Student: The target is methylated-DNA--[protein]-cysteine S-methyltransferase.

Target sequence: MTPFQKQCYQALRQQVPRGKVITYAGLAKLIGHPNAYRAVGSAMNKNPFAPKVPCHRVVKSNGELGGFADDIKIKIKRLQREGVQVSNNRIVDFKNQVLEVS

Starting minibinder sequence: MKIELEENKKLNSTAVSLSDDNGGGIEVIIVPPEKNSNSDVVELKLLEIDSKTGEMSFKEKEVSKKKADELMKKYSSTEEGLYKLLEELIKLLN

Tutor: All structures and binding effects discussed here are computed, not measured.

Student: What does E60I do to the binder?

Tutor: It is predicted to weaken binding. On strand 5, binder E60 rests against target M1 and hydrogen-bonds to its backbone. Isoleucine keeps the packing but cannot make that bond, which may explain the loss. The starting design remains the parent.

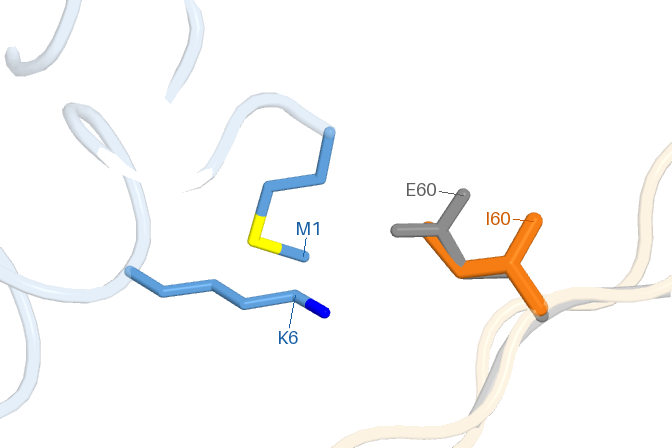
E60I beside target M1 and K6, with the old side chain gray, the new one orange and target residues blue. Only one of the repeated predictions is pictured each time, with dashes for its possible hydrogen bonds; a bond that most other predictions lack is treated as absent in the text.

Student: What about M56N, on the same strand?

Tutor: The calculation strongly disfavors it. Binder M56 lies against Y9, Q10 and R13 of a target helix, whereas the mutant has no reliable bound arrangement. Asparagine is probably too short and polar to cover that surface.

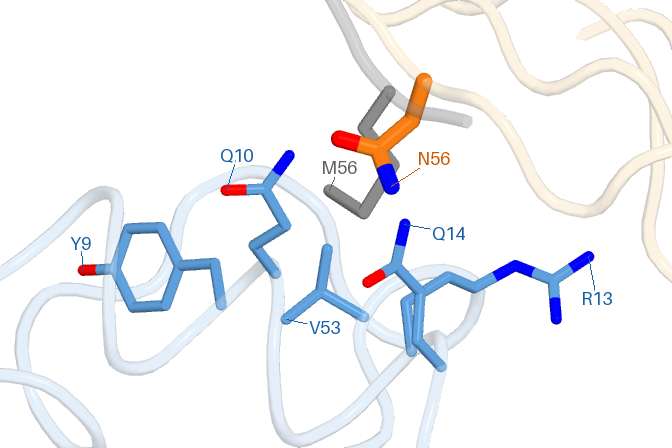
M56N with target Y9, Q10, R13, Q14 and V53.

Student: How does M56L+E60D+L92E fare?

Tutor: It is computed to be favorable and becomes the parent. Leucine, also hydrophobic, preserves methionine's packing and the backbone hydrogen bond to target Q10. The shorter D60 hardly reaches target M1, and position 92, on binder helix 2, has no lasting target contact. Binder K10 gains packing against target D71, while binder S19 and L47 let go of target K52. These contacts do not clearly explain the gain, and no single mutation can take credit.

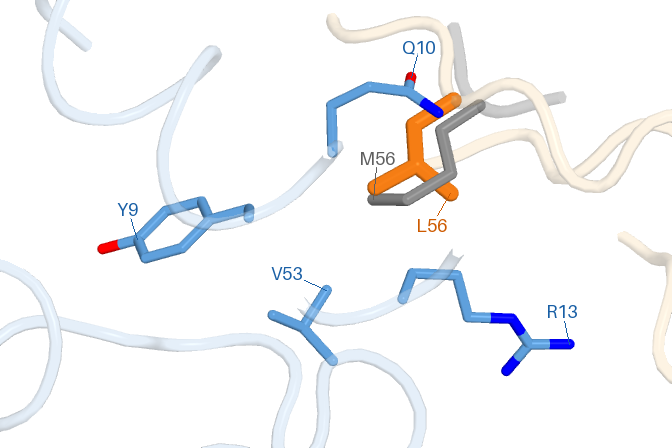
M56L with target Y9, Q10, R13 and V53.

Student: And E27W+I29L+F58E?

Tutor: That is predicted to weaken binding greatly, leaving no dependable pose. In the parent, E27 and I29 on strand 3 together touch target K52, P48 and F49, while binder F58 nestles among target M1, K6, Y9 and F49. A charge in that partly aromatic site is a plausible cause, though it is not isolated.

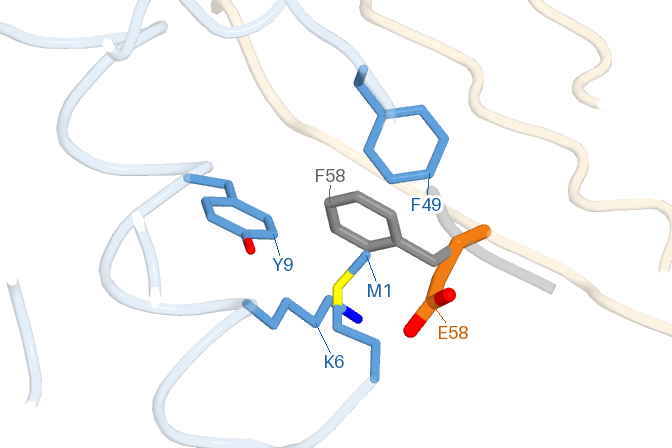
F58E among target M1, K6, Y9 and F49.

Student: What happens with E6I?

Tutor: The calculation is indifferent, so the parent stays. Neither side chain at this strand 1 position holds a target contact, although binder S19 and L47 regain their contacts with target K52.

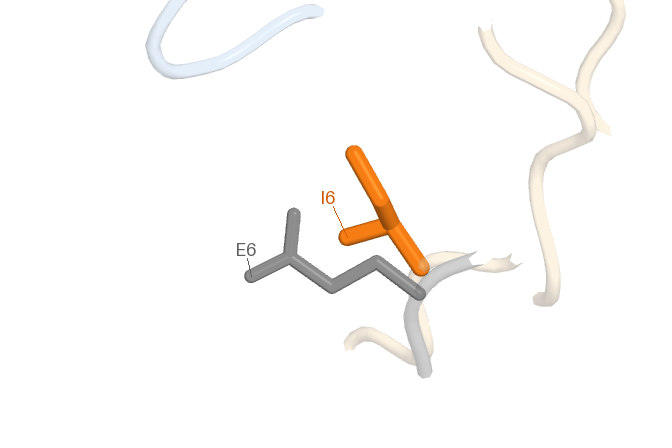
E6I, with no target residue near enough to draw.

Student: How about K45V+L47V+L56G?

Tutor: It is computed to be highly unfavorable. On the parent's strand 4, K45 leans on target P48 and F49, and binder L47 also meets that phenylalanine. Valines shorten both, and glycine removes the side chain covering target Y9, Q10 and R13. So much lost packing may be why the binder cannot be placed confidently.

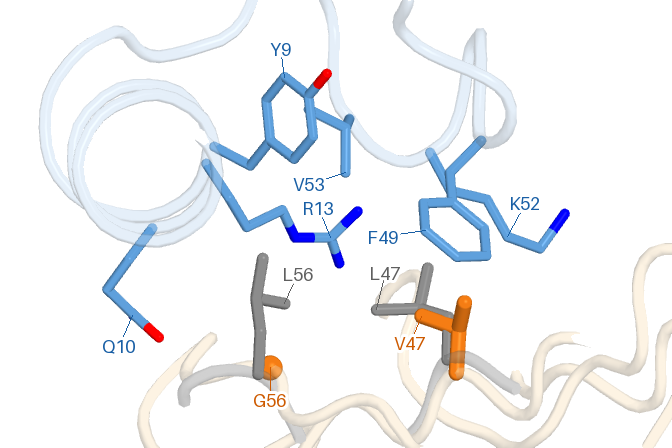
L56G+L47V laid onto the parent's pose, with target Y9, Q10, R13, F49, K52 and V53.

Student: What comes of L47E+L56F+F58M?

Tutor: This design is heavily disfavored by the calculation, and its pose is uncertain. It puts a charge where leucine meets target F49, a bulkier ring where leucine fits the target helix, and a flexible chain in place of binder F58's ring. Any of these could contribute.

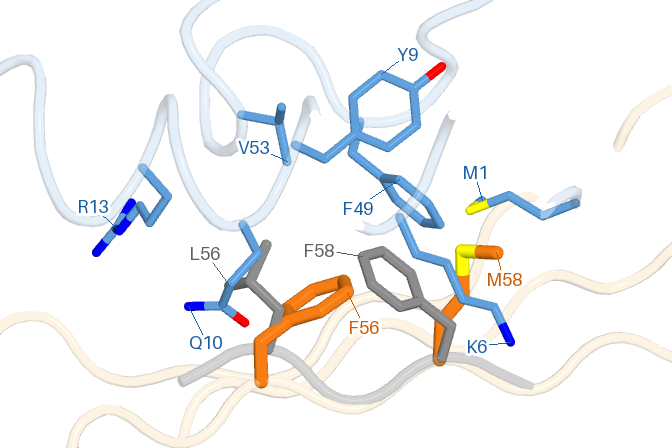
L56F+F58M laid onto the parent's pose, with target M1, K6, Y9, Q10, R13, F49 and V53.

Student: And I29A+D60E?

Tutor: That is predicted to strengthen binding greatly, and it becomes the parent. The longer glutamate recovers the packing and hydrogen bond with target M1. Alanine only grazes target P48 and F49, where isoleucine packs directly. Elsewhere, binder E6 gains a salt bridge to target R78, and binder K10 and L11 settle against target N45 and K46, respectively. A smaller residue 29 may let the binder seat better, but the two mutations are not separated.

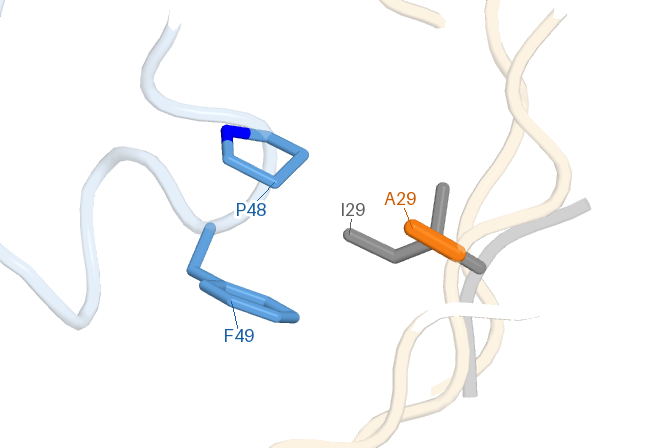
I29A beside target P48 and F49.

Student: What does I49Y+L56E+F58I do?

Tutor: The calculation finds it very unfavorable, with no trustworthy complex. Binder I49, on strand 4, lies against target R13 and K52. The design enlarges it, charges position 56 and removes the ring at 58, probably disturbing several neighboring packing sites together.

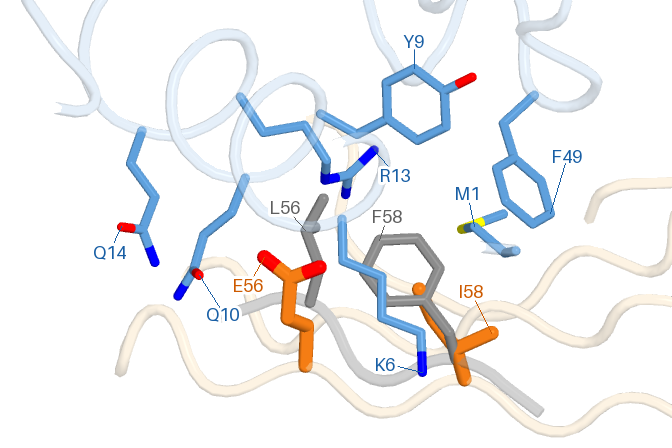
L56E+F58I with target M1, K6, Y9, Q10, R13, Q14 and F49.

Student: What about E6I on the current parent?

Tutor: Here it is favored by the calculation and carried forward. The salt bridge to target R78 gives way to glancing contact with target A50, P51 and R78, and binder K10 loses its packing on target D71. However, target K52 gains a hydrogen bond from binder S17, a backbone hydrogen bond with binder L18 and packing from binder E27. The benefit may be indirect, and it appears to depend on the parent, since the same mutation is neutral earlier.

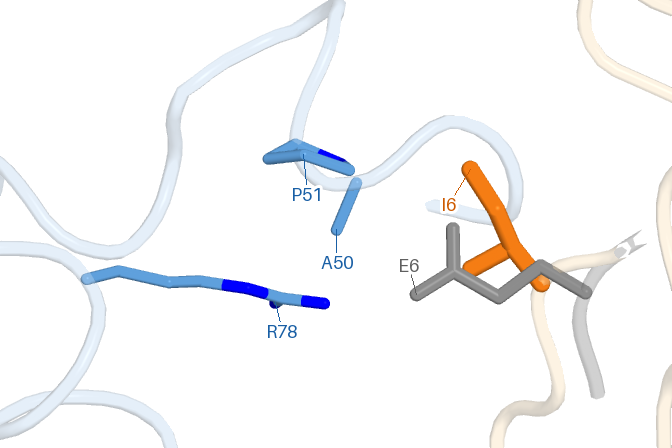
E6I near target A50, P51 and R78.

Student: How does N12G+K35P+E60D compare?

Tutor: Predicted binding is about the same, so the parent stays. Binder positions 12, on strand 2, and 35, in a loop, make no persistent target contact. Aspartate loses the packing on target M1 but here retains the hydrogen bond to its backbone, which may suffice.

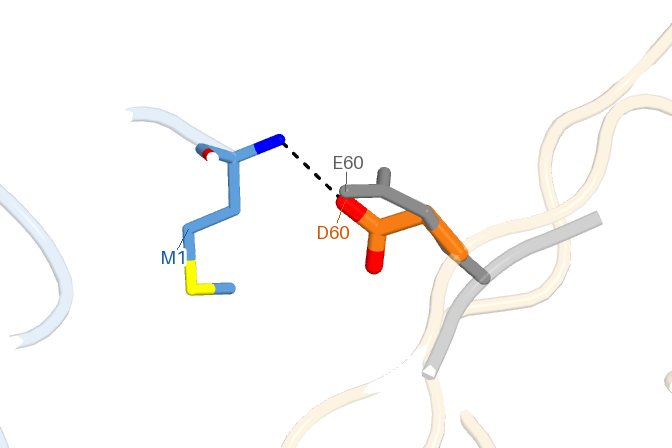
E60D beside target M1.

Student: And E27V?

Tutor: It is computed to be neutral and is not kept. Valine lies against target F49 and K52 as glutamate does, suggesting that the charge is dispensable. Binder L18 and L47 lose contacts with target K52, and binder K45 with target P48, at no evident cost.

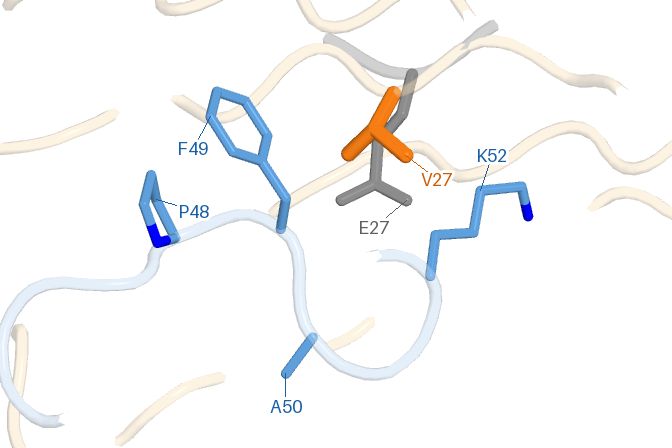
E27V with target P48, F49, A50 and K52.

Student: What happens with E27S+L46M+M72V?

Tutor: The calculation shows no real preference, leaving the parent in place. Serine only brushes target F49 and K52, so even packing from position 27 seems optional. Either residue at binder position 46 skims target F49, and position 72, on binder helix 1, stays out of regular contact.

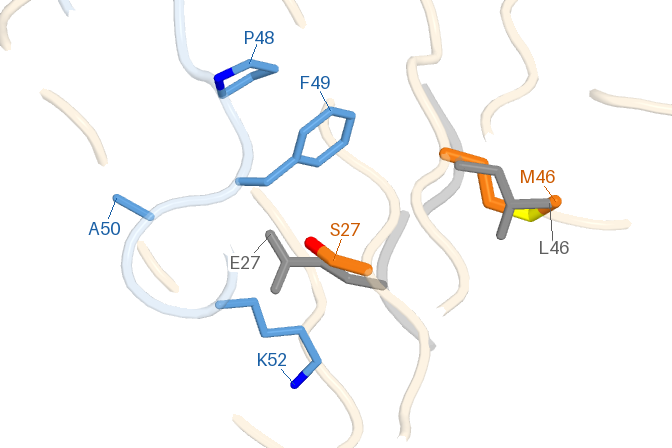
E27S+L46M with target P48, F49, A50 and K52.

Student: How about I26E+L46V+L56N?

Tutor: It is predicted to weaken binding. Binder positions 26 and 46 have only marginal target contact before and after. Asparagine touches and hydrogen-bonds to target R13 but gives up leucine's contacts with target Y9 and Q10, and binder T53 loses its backbone hydrogen bond to target Q14. Poorer coverage of the helix is a likely contributor, consistent with M56N.

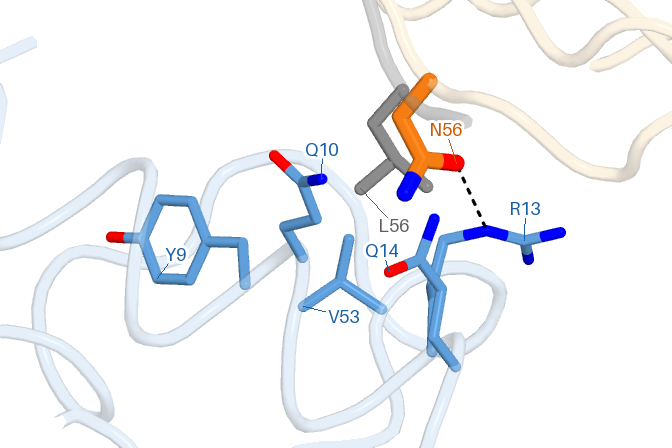
L56N with target Y9, Q10, R13, Q14 and V53.

Student: What does K10Y do?

Tutor: It leaves predicted binding essentially unchanged and is not adopted. This loop lysine hydrogen-bonds to target N45 and forms a salt bridge with target D71. Tyrosine loses both but rests against target N45 and F68, so ring packing may compensate.

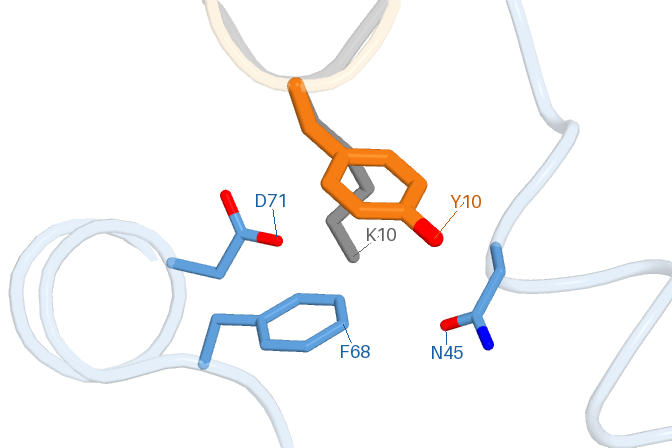
K10Y with target N45, F68 and D71.

Student: And S19Q+A29Y+I49W?

Tutor: The calculation strongly disfavors it. Glutamine loses serine's hydrogen bond to target K52. Tyrosine presses on target P48 and F49, and tryptophan keeps isoleucine's partners, target R13 and K52. Although binder E27 gains a salt bridge to that lysine, binder S17 and L18 lose their bonds to it, and binder L11 leaves target K46. Together, the larger side chains may crowd the interface.

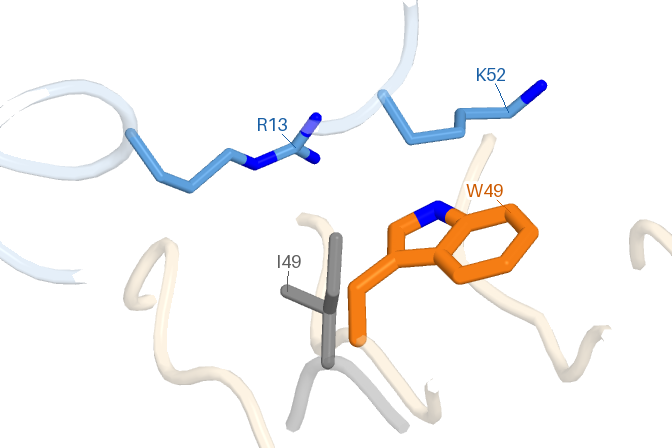
I49W beside target R13 and K52.

Student: What comes of L11D+G23E?

Tutor: These two loop mutations are computed to be very unfavorable together. Binder L11 sits against target K46 and P48, while aspartate holds no contact, and neighboring binder K10 loses its hydrogen bond to target N45. Position 23 keeps its backbone hydrogen bond to target R13 and adds a salt bridge to target R18. Losing leucine's packing, glycine's flexibility or both may outweigh that bridge.

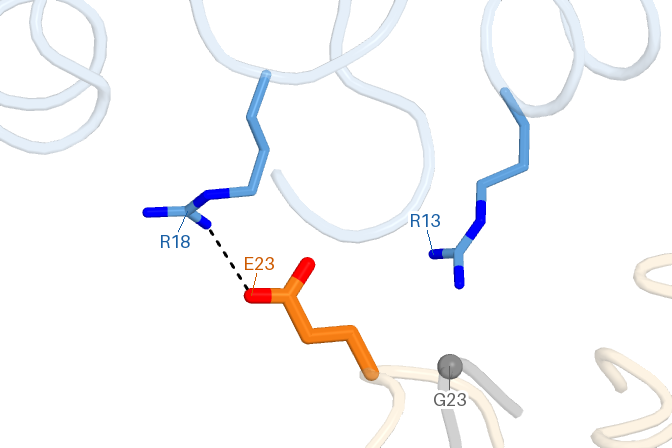
G23E with target R13 and R18.

Student: Which design is best overall?

Tutor: The one carrying E6I+I29A+M56L+L92E, with position 60 back at glutamate. It is predicted to bind far better than the start, with a confidently modelled interface.

Its sequence: MKIELIENKKLNSTAVSLSDDNGGGIEVAIVPPEKNSNSDVVELKLLEIDSKTGELSFKEKEVSKKKADELMKKYSSTEEGLYKLLEELIKELN

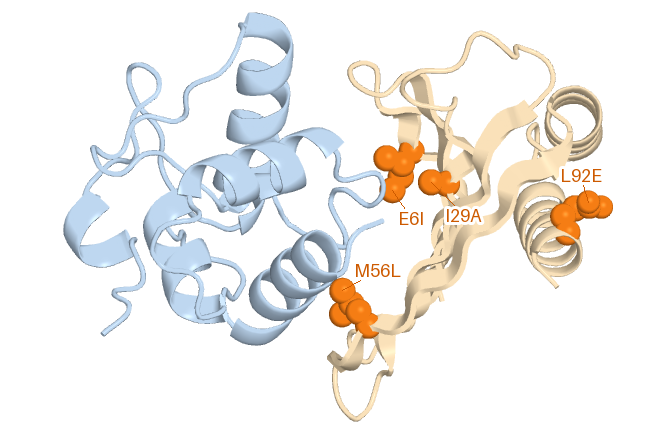
The whole final complex, with the target pale blue, the binder pale orange and side chains that differ from the start as orange spheres.

Student: So what does this target want from a binder?

Tutor: The predictions favor a hydrophobic strand surface: leucine or methionine at 56 against target Y9, Q10 and R13, phenylalanine at 58 by target Y9 and F49, and aliphatic side chains at 47 and 49. Among these, only position 56 is changed alone, so the others are less certain.

Around that core, they favor an acidic residue at 60 to hydrogen-bond with the backbone of target M1, and small polar residues at 17 and 19 for target K52. The best design also has alanine at 29, leucine at 11 and glycine at 23, and benefits from isoleucine at 6. Binder positions 10 and 27 tolerate the substitutions tried.

The predictions argue against polar residues or glycine at 56 and, judging from combined mutations, against charges at 11, 47 or 58 and added bulk across 19, 29 and 49.